The target is the addiction module toxin RelE from Bacteroidota.

Target sequence: MARRLIWSVEARNSRKSIFDYWNNRNKSKVYSRKLNLLFNTNLKIVIQLPESGKPTFREDTKFIIVSHFEVFYKITPNEIVVLDIWDTRQNPENFQIK

Starting binder sequence: SEEEDRRREEREDRLLRLYMKLRKELAKLVDRAAKEAGEEAEARRVLAELEREFAAAVGGRTDSEEELAEKMRALKRIYEELRRKLKALVARGR

Here is the predicted structure of the unmutated complex.
Amino acid sequence: MARRLIWSVEARNSRKSIFDYWNNRNKSKVYSRKLNLLFNTNLKIVIQLPESGKPTFREDTKFIIVSHFEVFYKITPNEIVVLDIWDTRQNPENFQIK
Amino acid sequence: SEEEDRRREEREDRLLRLYMKLRKELAKLVDRAAKEAGEEAEARRVLAELEREFAAAVGGRTDSEEELAEKMRALKRIYEELRRKLKALVARGR
């Protein structure tokens, strides 16, 4: 049986913040919808191959890179729990372009 | 016992949350070093050094609140050292 995908409260908040930033920056939801598809597509692969992510100091916790975002997840017997996401290339200058 | 296992898991979960927070902040500095100073390769090496030093500092079980506190202090000390290195890389690009 495939593991269920669970988004933690922290990860959902981070995802919303990422989408809100780009929606406001671009005045459009096109990029955030694309990001959502990329996250979901990559997380489906994680469900199939949970040990394929990059290691952390914990054996049950790994991360993947999706575009320029790091997505951290925990592996349990029945679940993949997304712990957090963050943009590795976002900086104050990007916020100040307009 | 299950109670001792649960308490150890809670302590290790607190360590994981600190690790993720500190890594998140350093990743932003890596990006700045790459963009503002052209030092992406060196900044990536600093981030890789972070992973190695964090693993060494928090390896093993965390069986007490005292061990947790020691490990949390070690993570913060390593973070501050690597943060200074990354800020120096960013500054060289100006």
């Amino acid at each position: 049986m495939a593991r269920r995908l669970i988004w933690s409260v922290e990860a959902r908040n981070s995802r919303k913040s990422i989408f809100d930033y780009w929606n406001n920056r671009n005045k459009s939801k096109v990029y955030s919808r694309k990001l959502n598809l990329l996250f979901n597509t990559n997380l489906k692969i994680v469900i199939q191959l949970p040990e394929s992510g990059k290691p952390t100091f914990r054996e049950d916790t790994k991360f993947i890179i999706v575009s320029h975002f790091e997505v951290f997840y925990k592996i349990t017997p029945n679940e993949i729990v997304v712990l957090d996401i963050w943009d590795t290339r976002q900086n104050p200058e990007n916020f100040q372009i307009k | 016992s299950e109670e001792e296992d649960r308490r150890r898991e809670e302590r290790e979960d607190r360590l994981l949350r600190l690790y993720m927070k500190l890594r998140k902040e350093l990743a932003k500095l890596v990006d700045r070093a790459a963009k503002e100073a052209g030092e992406e390769a060196e900044a990536r090496r600093v981030l890789a050094e972070l992973e190695r030093e964090f693993a060494a500092a928090v390896g093993g079980r965390t069986d007490s609140e005292e061990e947790l506190a020691e490990k949390m202090r070690a993570l913060k000390r390593i973070y501050e050292e690597l943060r200074r290195k990354l800020k120096a890389l960013v500054a060289r690009g100006r």

All structures and binding outcomes here are computational estimates, and none has been measured.

## Step 1: K35→E

The mutation K35→E, in helix 1 of the binder, is inferior to the starting design by the score and is set aside. The lysine only grazes target residues R89, N91 and N94. An acid might seem a better neighbour for the target's R89, yet the variant cannot be placed on the target with confidence. The lysine's faint contacts do not explain the loss.

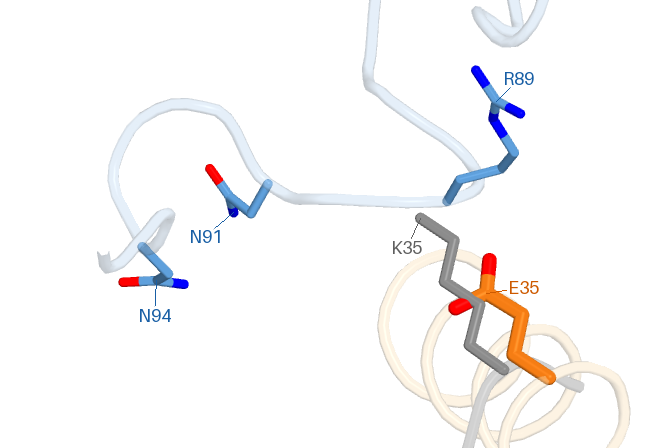
K35→E near target R89, N91 and N94, with the old side chain in gray, the new one in orange and target residues in blue. Each close-up shows one of several predicted models, with close polar atoms joined by dashes; the text follows the consensus of the predictions, so the two can differ.

## Step 2: K28→Y

With K28→Y in helix 1, the binder is superior by the score and becomes the best design so far. Where the lysine hardly reaches target Q90, the tyrosine lies against the target loop from R89 through P92. Binder K24 also picks up a contact with target P92. The broad ring probably helps by giving this loop a surface to rest on.

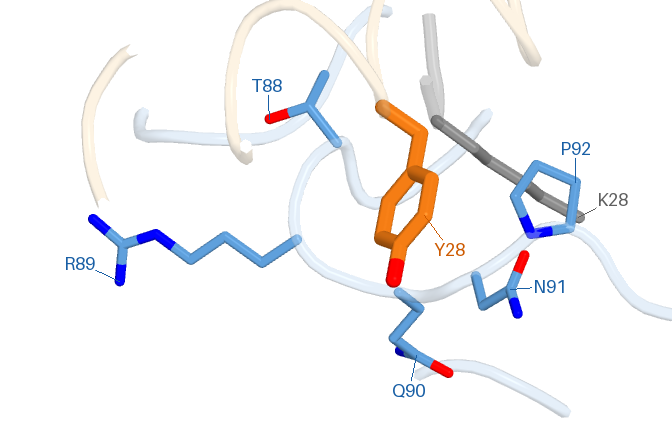
K28→Y beside the target loop from T88 to P92.

## Step 3: R23→W

R23→W, also in helix 1, is far inferior by the score, so arginine stays. Both side chains pack against the target's aromatic F63, F72 and W86. The difference lies at target E70, where the arginine forms a salt bridge and the tryptophan makes a hydrogen bond. Since the packing partners are unchanged, the loss of charge pairing is the likely cost, although the rigid indole may also fit less comfortably.

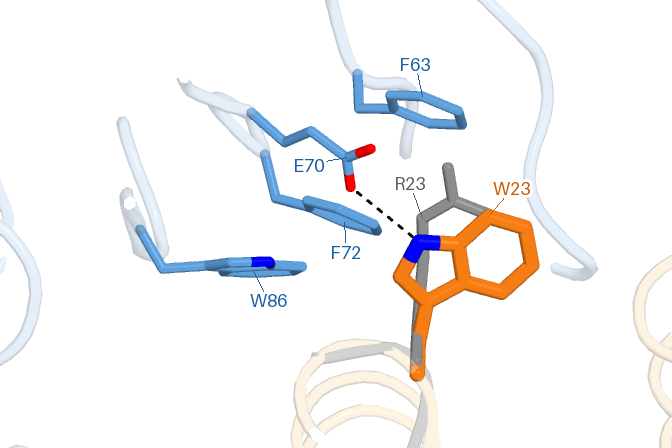
R23→W among target F63, E70, F72 and W86.

## Step 4: E80→L

In helix 3, E80→L leaves the design about level by the score and is not carried forward. The glutamate has no consistent partner on the target, and the leucine merely brushes target I97. A hydrophobic side chain generally pays off when it buries surface, and this one appears to bury too little to matter.

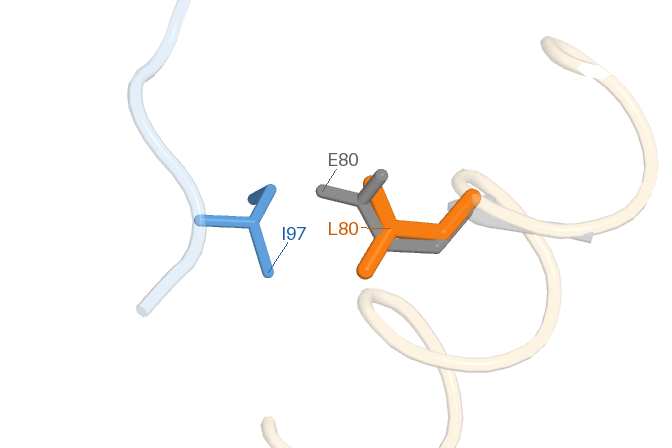
E80→L near target I97.

## Step 5: A27→R

The helix 1 mutation A27→R proves inferior by the score, and alanine is retained. The alanine sits against target T88, whereas the arginine reaches to target E70 and forms a salt bridge. Binder R23 already pairs with that acid in the best design so far, so a second cation may add little while giving up the close fit at T88.

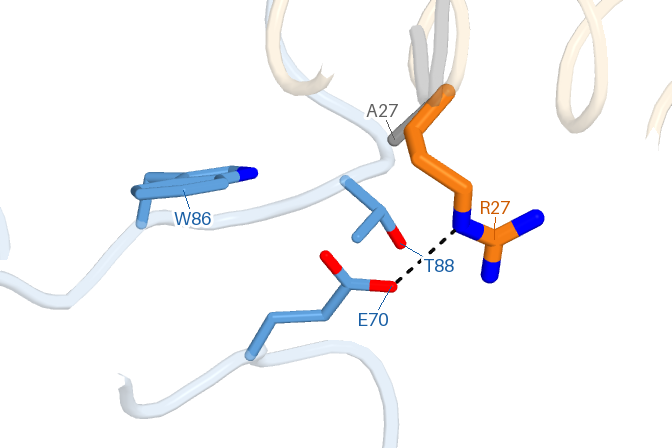
A27→R with target E70, W86 and T88.

## Step 6: Y28→S

By the score, Y28→S is far inferior, and the tyrosine remains. Its packing along target R89, Q90, N91 and P92 gives way to glancing contacts between the serine and target T88 and Q90. Binder K24 loses its contact with target P92 as well. Serine seems too short to span the gap between helix 1 and this loop.

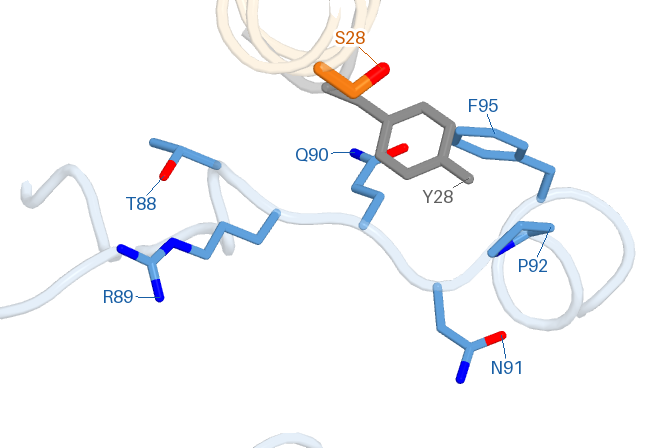
Y28→S with target residues T88 to P92 and F95.

## Step 7: K24→W

K24→W gives a design that is inferior by the score and is dropped. The tryptophan keeps the lysine's contacts with target W86 and P92, adds target F95, and forms a hydrogen bond to the backbone of target D87.

Elsewhere on helix 1, binder R17 gains a contact with target E10, but binder Y19 and R23 both lose target F72, and binder M20 loses target L83. The bulky ring may win its local contacts at the expense of its neighbours' packing on the target's strands.

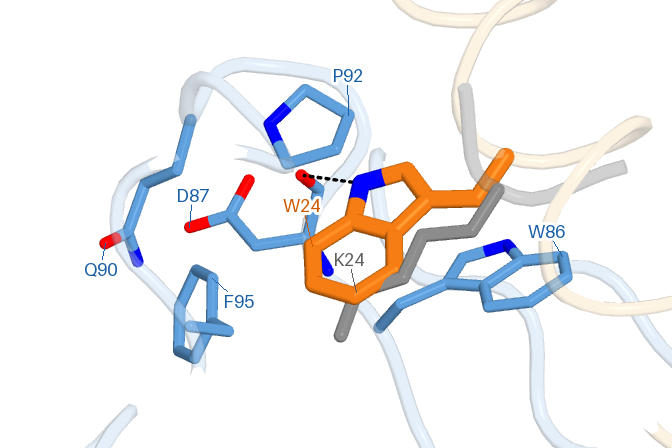
K24→W with target W86, D87, Q90, P92 and F95.

## Step 8: D31→Y

D31→Y in helix 1 is superior by the score and joins Y28 in the best design so far. The aspartate contacts target T88 and R89, while the tyrosine rests on R89 alone. A close approach of like charges, between binder K35 and target R89, also disappears. An aromatic face can lie favorably along an arginine, and that packing, together with reduced repulsion, may account for the gain.

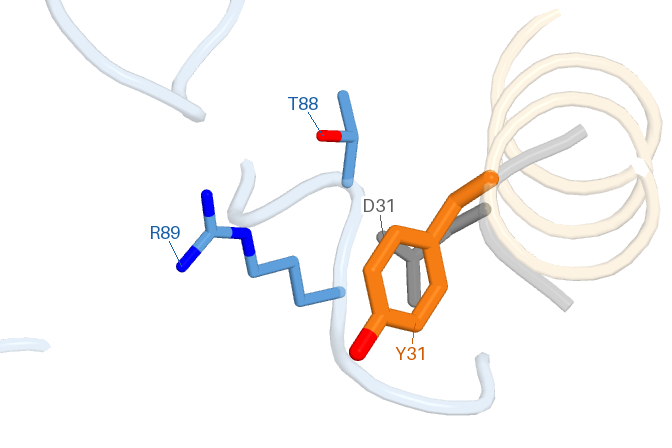
D31→Y beside target T88 and R89.

## Step 9: K76→Y

The score is essentially unchanged by K76→Y in helix 3, and lysine is kept. Neither side chain holds a steady contact with the target at this stage. Elsewhere, binder K24 gains a salt bridge to target D84 and binder A55 meets target F57, while the salt bridge from binder E9 to target K74 is lost. These indirect changes may be minor or may offset each other.

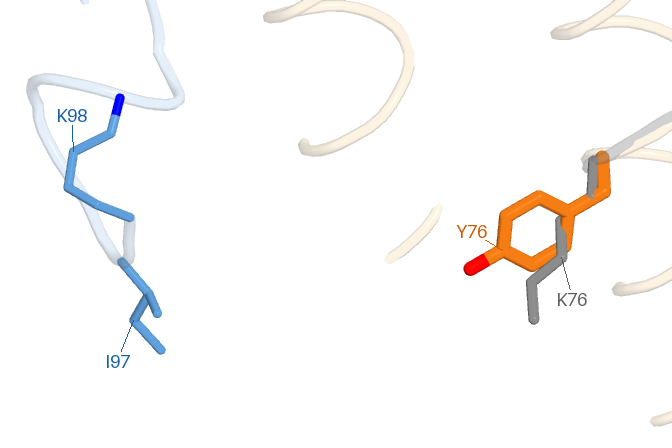
K76→Y with target I97 and K98.

## Step 10: V58→L

V58→L, in helix 2, is roughly equal by the score to the best design so far, which keeps its valine. Both residues lean on target F57. The extra carbon brings no new partner, suggesting that either branched hydrophobic side chain covers this part of the ring adequately.

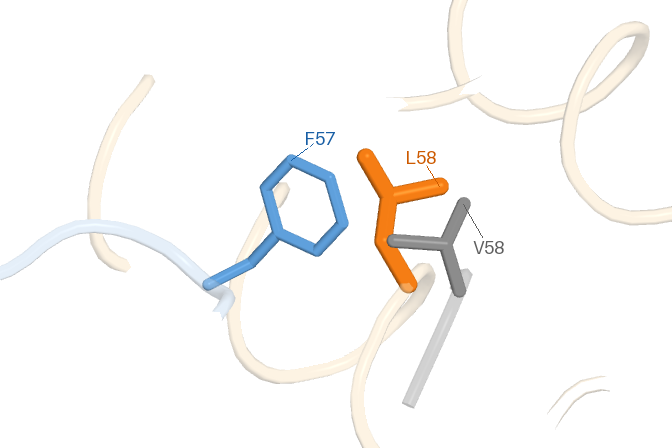
V58→L against target F57.

## Step 11: L16→D, Y19→S and E25→M

Together, the helix 1 mutations L16→D, Y19→S and E25→M are far inferior by the score, and none is kept. Beforehand, binder L16 packs against target F57, R58 and T61, binder Y19 against target T56, F57 and F72, and binder E25 against target P92 and F95. Afterwards, no reliable arrangement of the complex is predicted. Putting an acid and a small polar residue where large side chains covered F57 is a plausible cause, but the three effects cannot be separated.

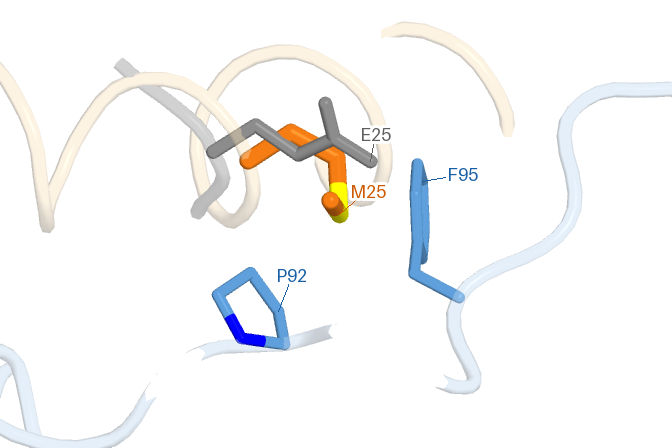
E25→M near target P92 and F95, with the variant laid onto the earlier design's pose.

## Step 12: Y31→R

The Y31→R variant is far inferior by the score, so tyrosine stays. The arginine still packs against target R89 and also touches target T88, but it brings its positive charge close to that of R89. Repulsion probably outweighs the added contact, in keeping with the relief of like charges that accompanies D31→Y.

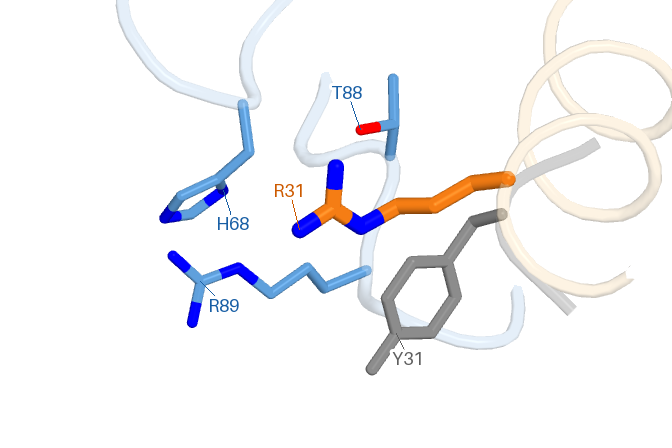
Y31→R with target H68, T88 and R89.

## Step 13: M20→L, L50→F and L82→A

Combining M20→L, L50→F and L82→A makes the design superior by the score, and all three pass into the best design so far. In helix 1, L20 contacts the same target residues as the methionine: F72, L83 and W86. Binder positions 50, in helix 2, and 82, in helix 3, have no lasting target contact before or after.

Binder F54 and A55 now reach target F57. Meanwhile, binder L16 loses target T61, binder R23 loses target F63, and binder E9 loses its salt bridge to target K74. The less flexible leucine may suit the hydrophobic patch, or the other two mutations may adjust how the helices sit together. No single mutation can take the credit.

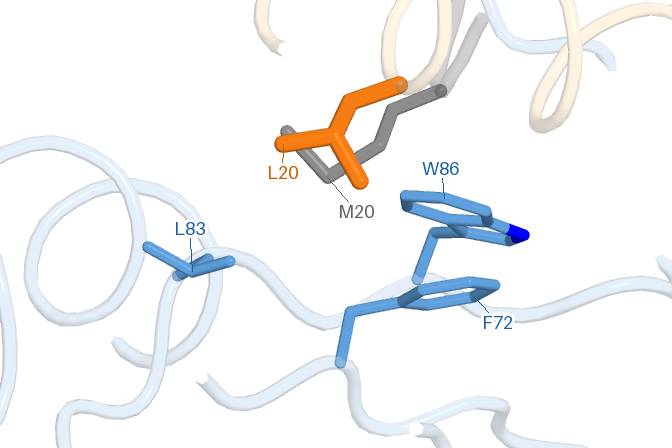
M20→L among target F72, L83 and W86.

## Step 14: Y28→Q

Y28→Q is superior by the score and is carried forward. The glutamine packs against target T88, Q90 and P92, giving up the tyrosine's contacts with R89 and N91, and forms a hydrogen bond to the backbone of target D87. Binder K24 trades its contact with target P92 for a salt bridge to target E93, and binder E25 gains hydrogen bonds to the backbone of target E93 and N94.

Loops often leave backbone groups free to pair. Glutamine seems to offer the reach that serine lacks, with a neutral amide that suits this loop better than the original lysine's charged tip.

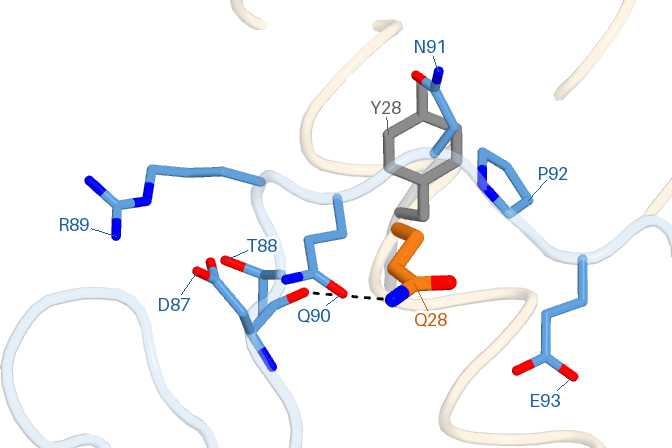
Y28→Q beside target residues D87 to E93.

## Step 15: Y31→I

With Y31→I the design is far inferior by the score, and the tyrosine is retained. In this background, both side chains contact target T88 and R89. However, the binder shifts on the target: its L18 loses target I97, and its K21 and L22 lose target F95. The shorter, branched isoleucine may be unable to meet the loop as a flat ring does, with consequences further along helix 1.

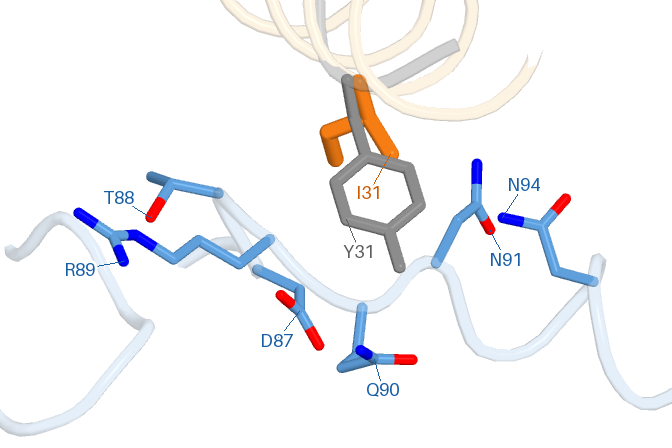
Y31→I near target D87 to N91 and N94, with the old binder laid onto the new pose.

## Step 16: Y19→D, L20→Y and E25→V

The helix 1 trio Y19→D, L20→Y and E25→V is far inferior by the score and is discarded. Of the tyrosine's target partners T56, F57 and F72, binder D19 keeps only F57. Binder L20 lies against target F72 and W86, whereas Y20 leaves W86, contacts target T56, F57, E70 and F72, and forms a hydrogen bond to E70. Binder V25 touches target P92 and F95 but cannot make the glutamate's hydrogen bonds to the backbone of target E93, N94 and F95.

The binder also changes position. Its D13 gains target K74 and L83, and its R17 gains target E10, but its L18 loses target I97 and its R23 loses both target F72 and the salt bridge to E70. Y20 may be displacing R23, though any of the three mutations could contribute.

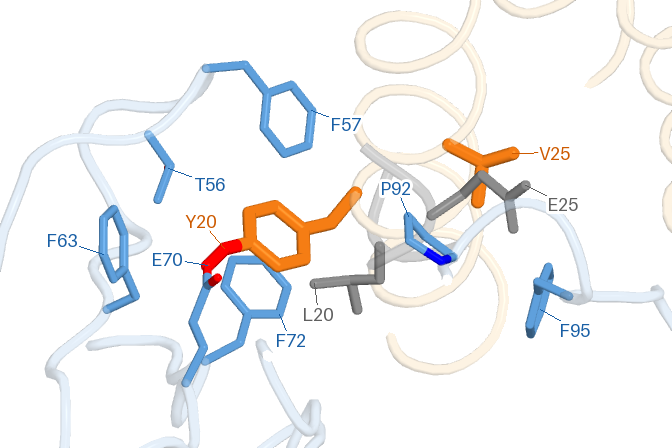
L20→Y and E25→V with target T56, F57, F63, E70, F72, P92 and F95.

## The resulting design

The best design overall is that of step 14, which is far superior to the start by the score and has a confidently predicted interface. It carries M20→L, K28→Q, D31→Y, L50→F and L82→A.

Final binder sequence: SEEEDRRREEREDRLLRLYLKLRKELAQLVYRAAKEAGEEAEARRVLAEFEREFAAAVGGRTDSEEELAEKMRALKRIYEEARRKLKALVARGR

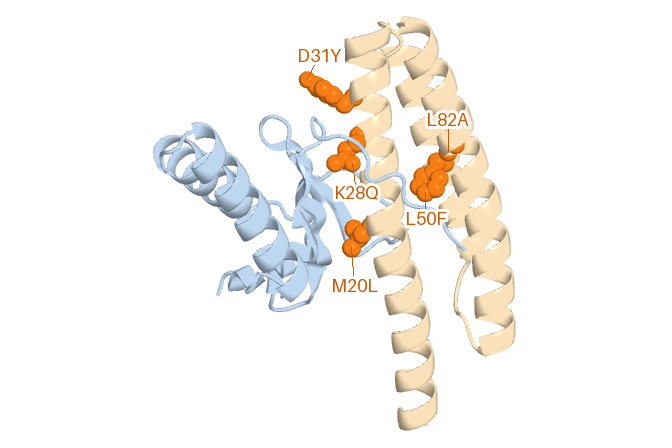
The whole final complex, with the target in pale blue, the binder in pale orange and side chains that differ from the start as orange spheres.

## What the target asks of a binder

The predictions favor a binder whose helix 1 spans two kinds of surface. The first is the target's aromatic patch of F57, F72 and W86, covered by hydrophobic or aromatic side chains at binder positions 16, 19 and 20. Helix 2 adds F54, A55 and V58 around target F57, and leucine serves about as well at 58. Binder position 23 favors arginine, which both packs on the rings and pairs with target E70.

The second is the target stretch from D87 to I97, mostly loop. Here the predictions favor glutamine at binder position 28 for backbone hydrogen bonding, and tyrosine at 31 against target T88 and R89. In the final model, binder E25 also bonds to the loop backbone, and binder K24 pairs with target E93. Binder L18, L22 and Y79 cover target F95 and I97, although these three are never varied.

The predictions disfavor serine at binder position 28, arginine or isoleucine at 31, tryptophan at 23 or 24, arginine at 27 and glutamate at 35, as well as both combinations that replace Y19 and E25. Extra bulk or a new salt bridge is not expected to strengthen binding when it costs the packing already in place.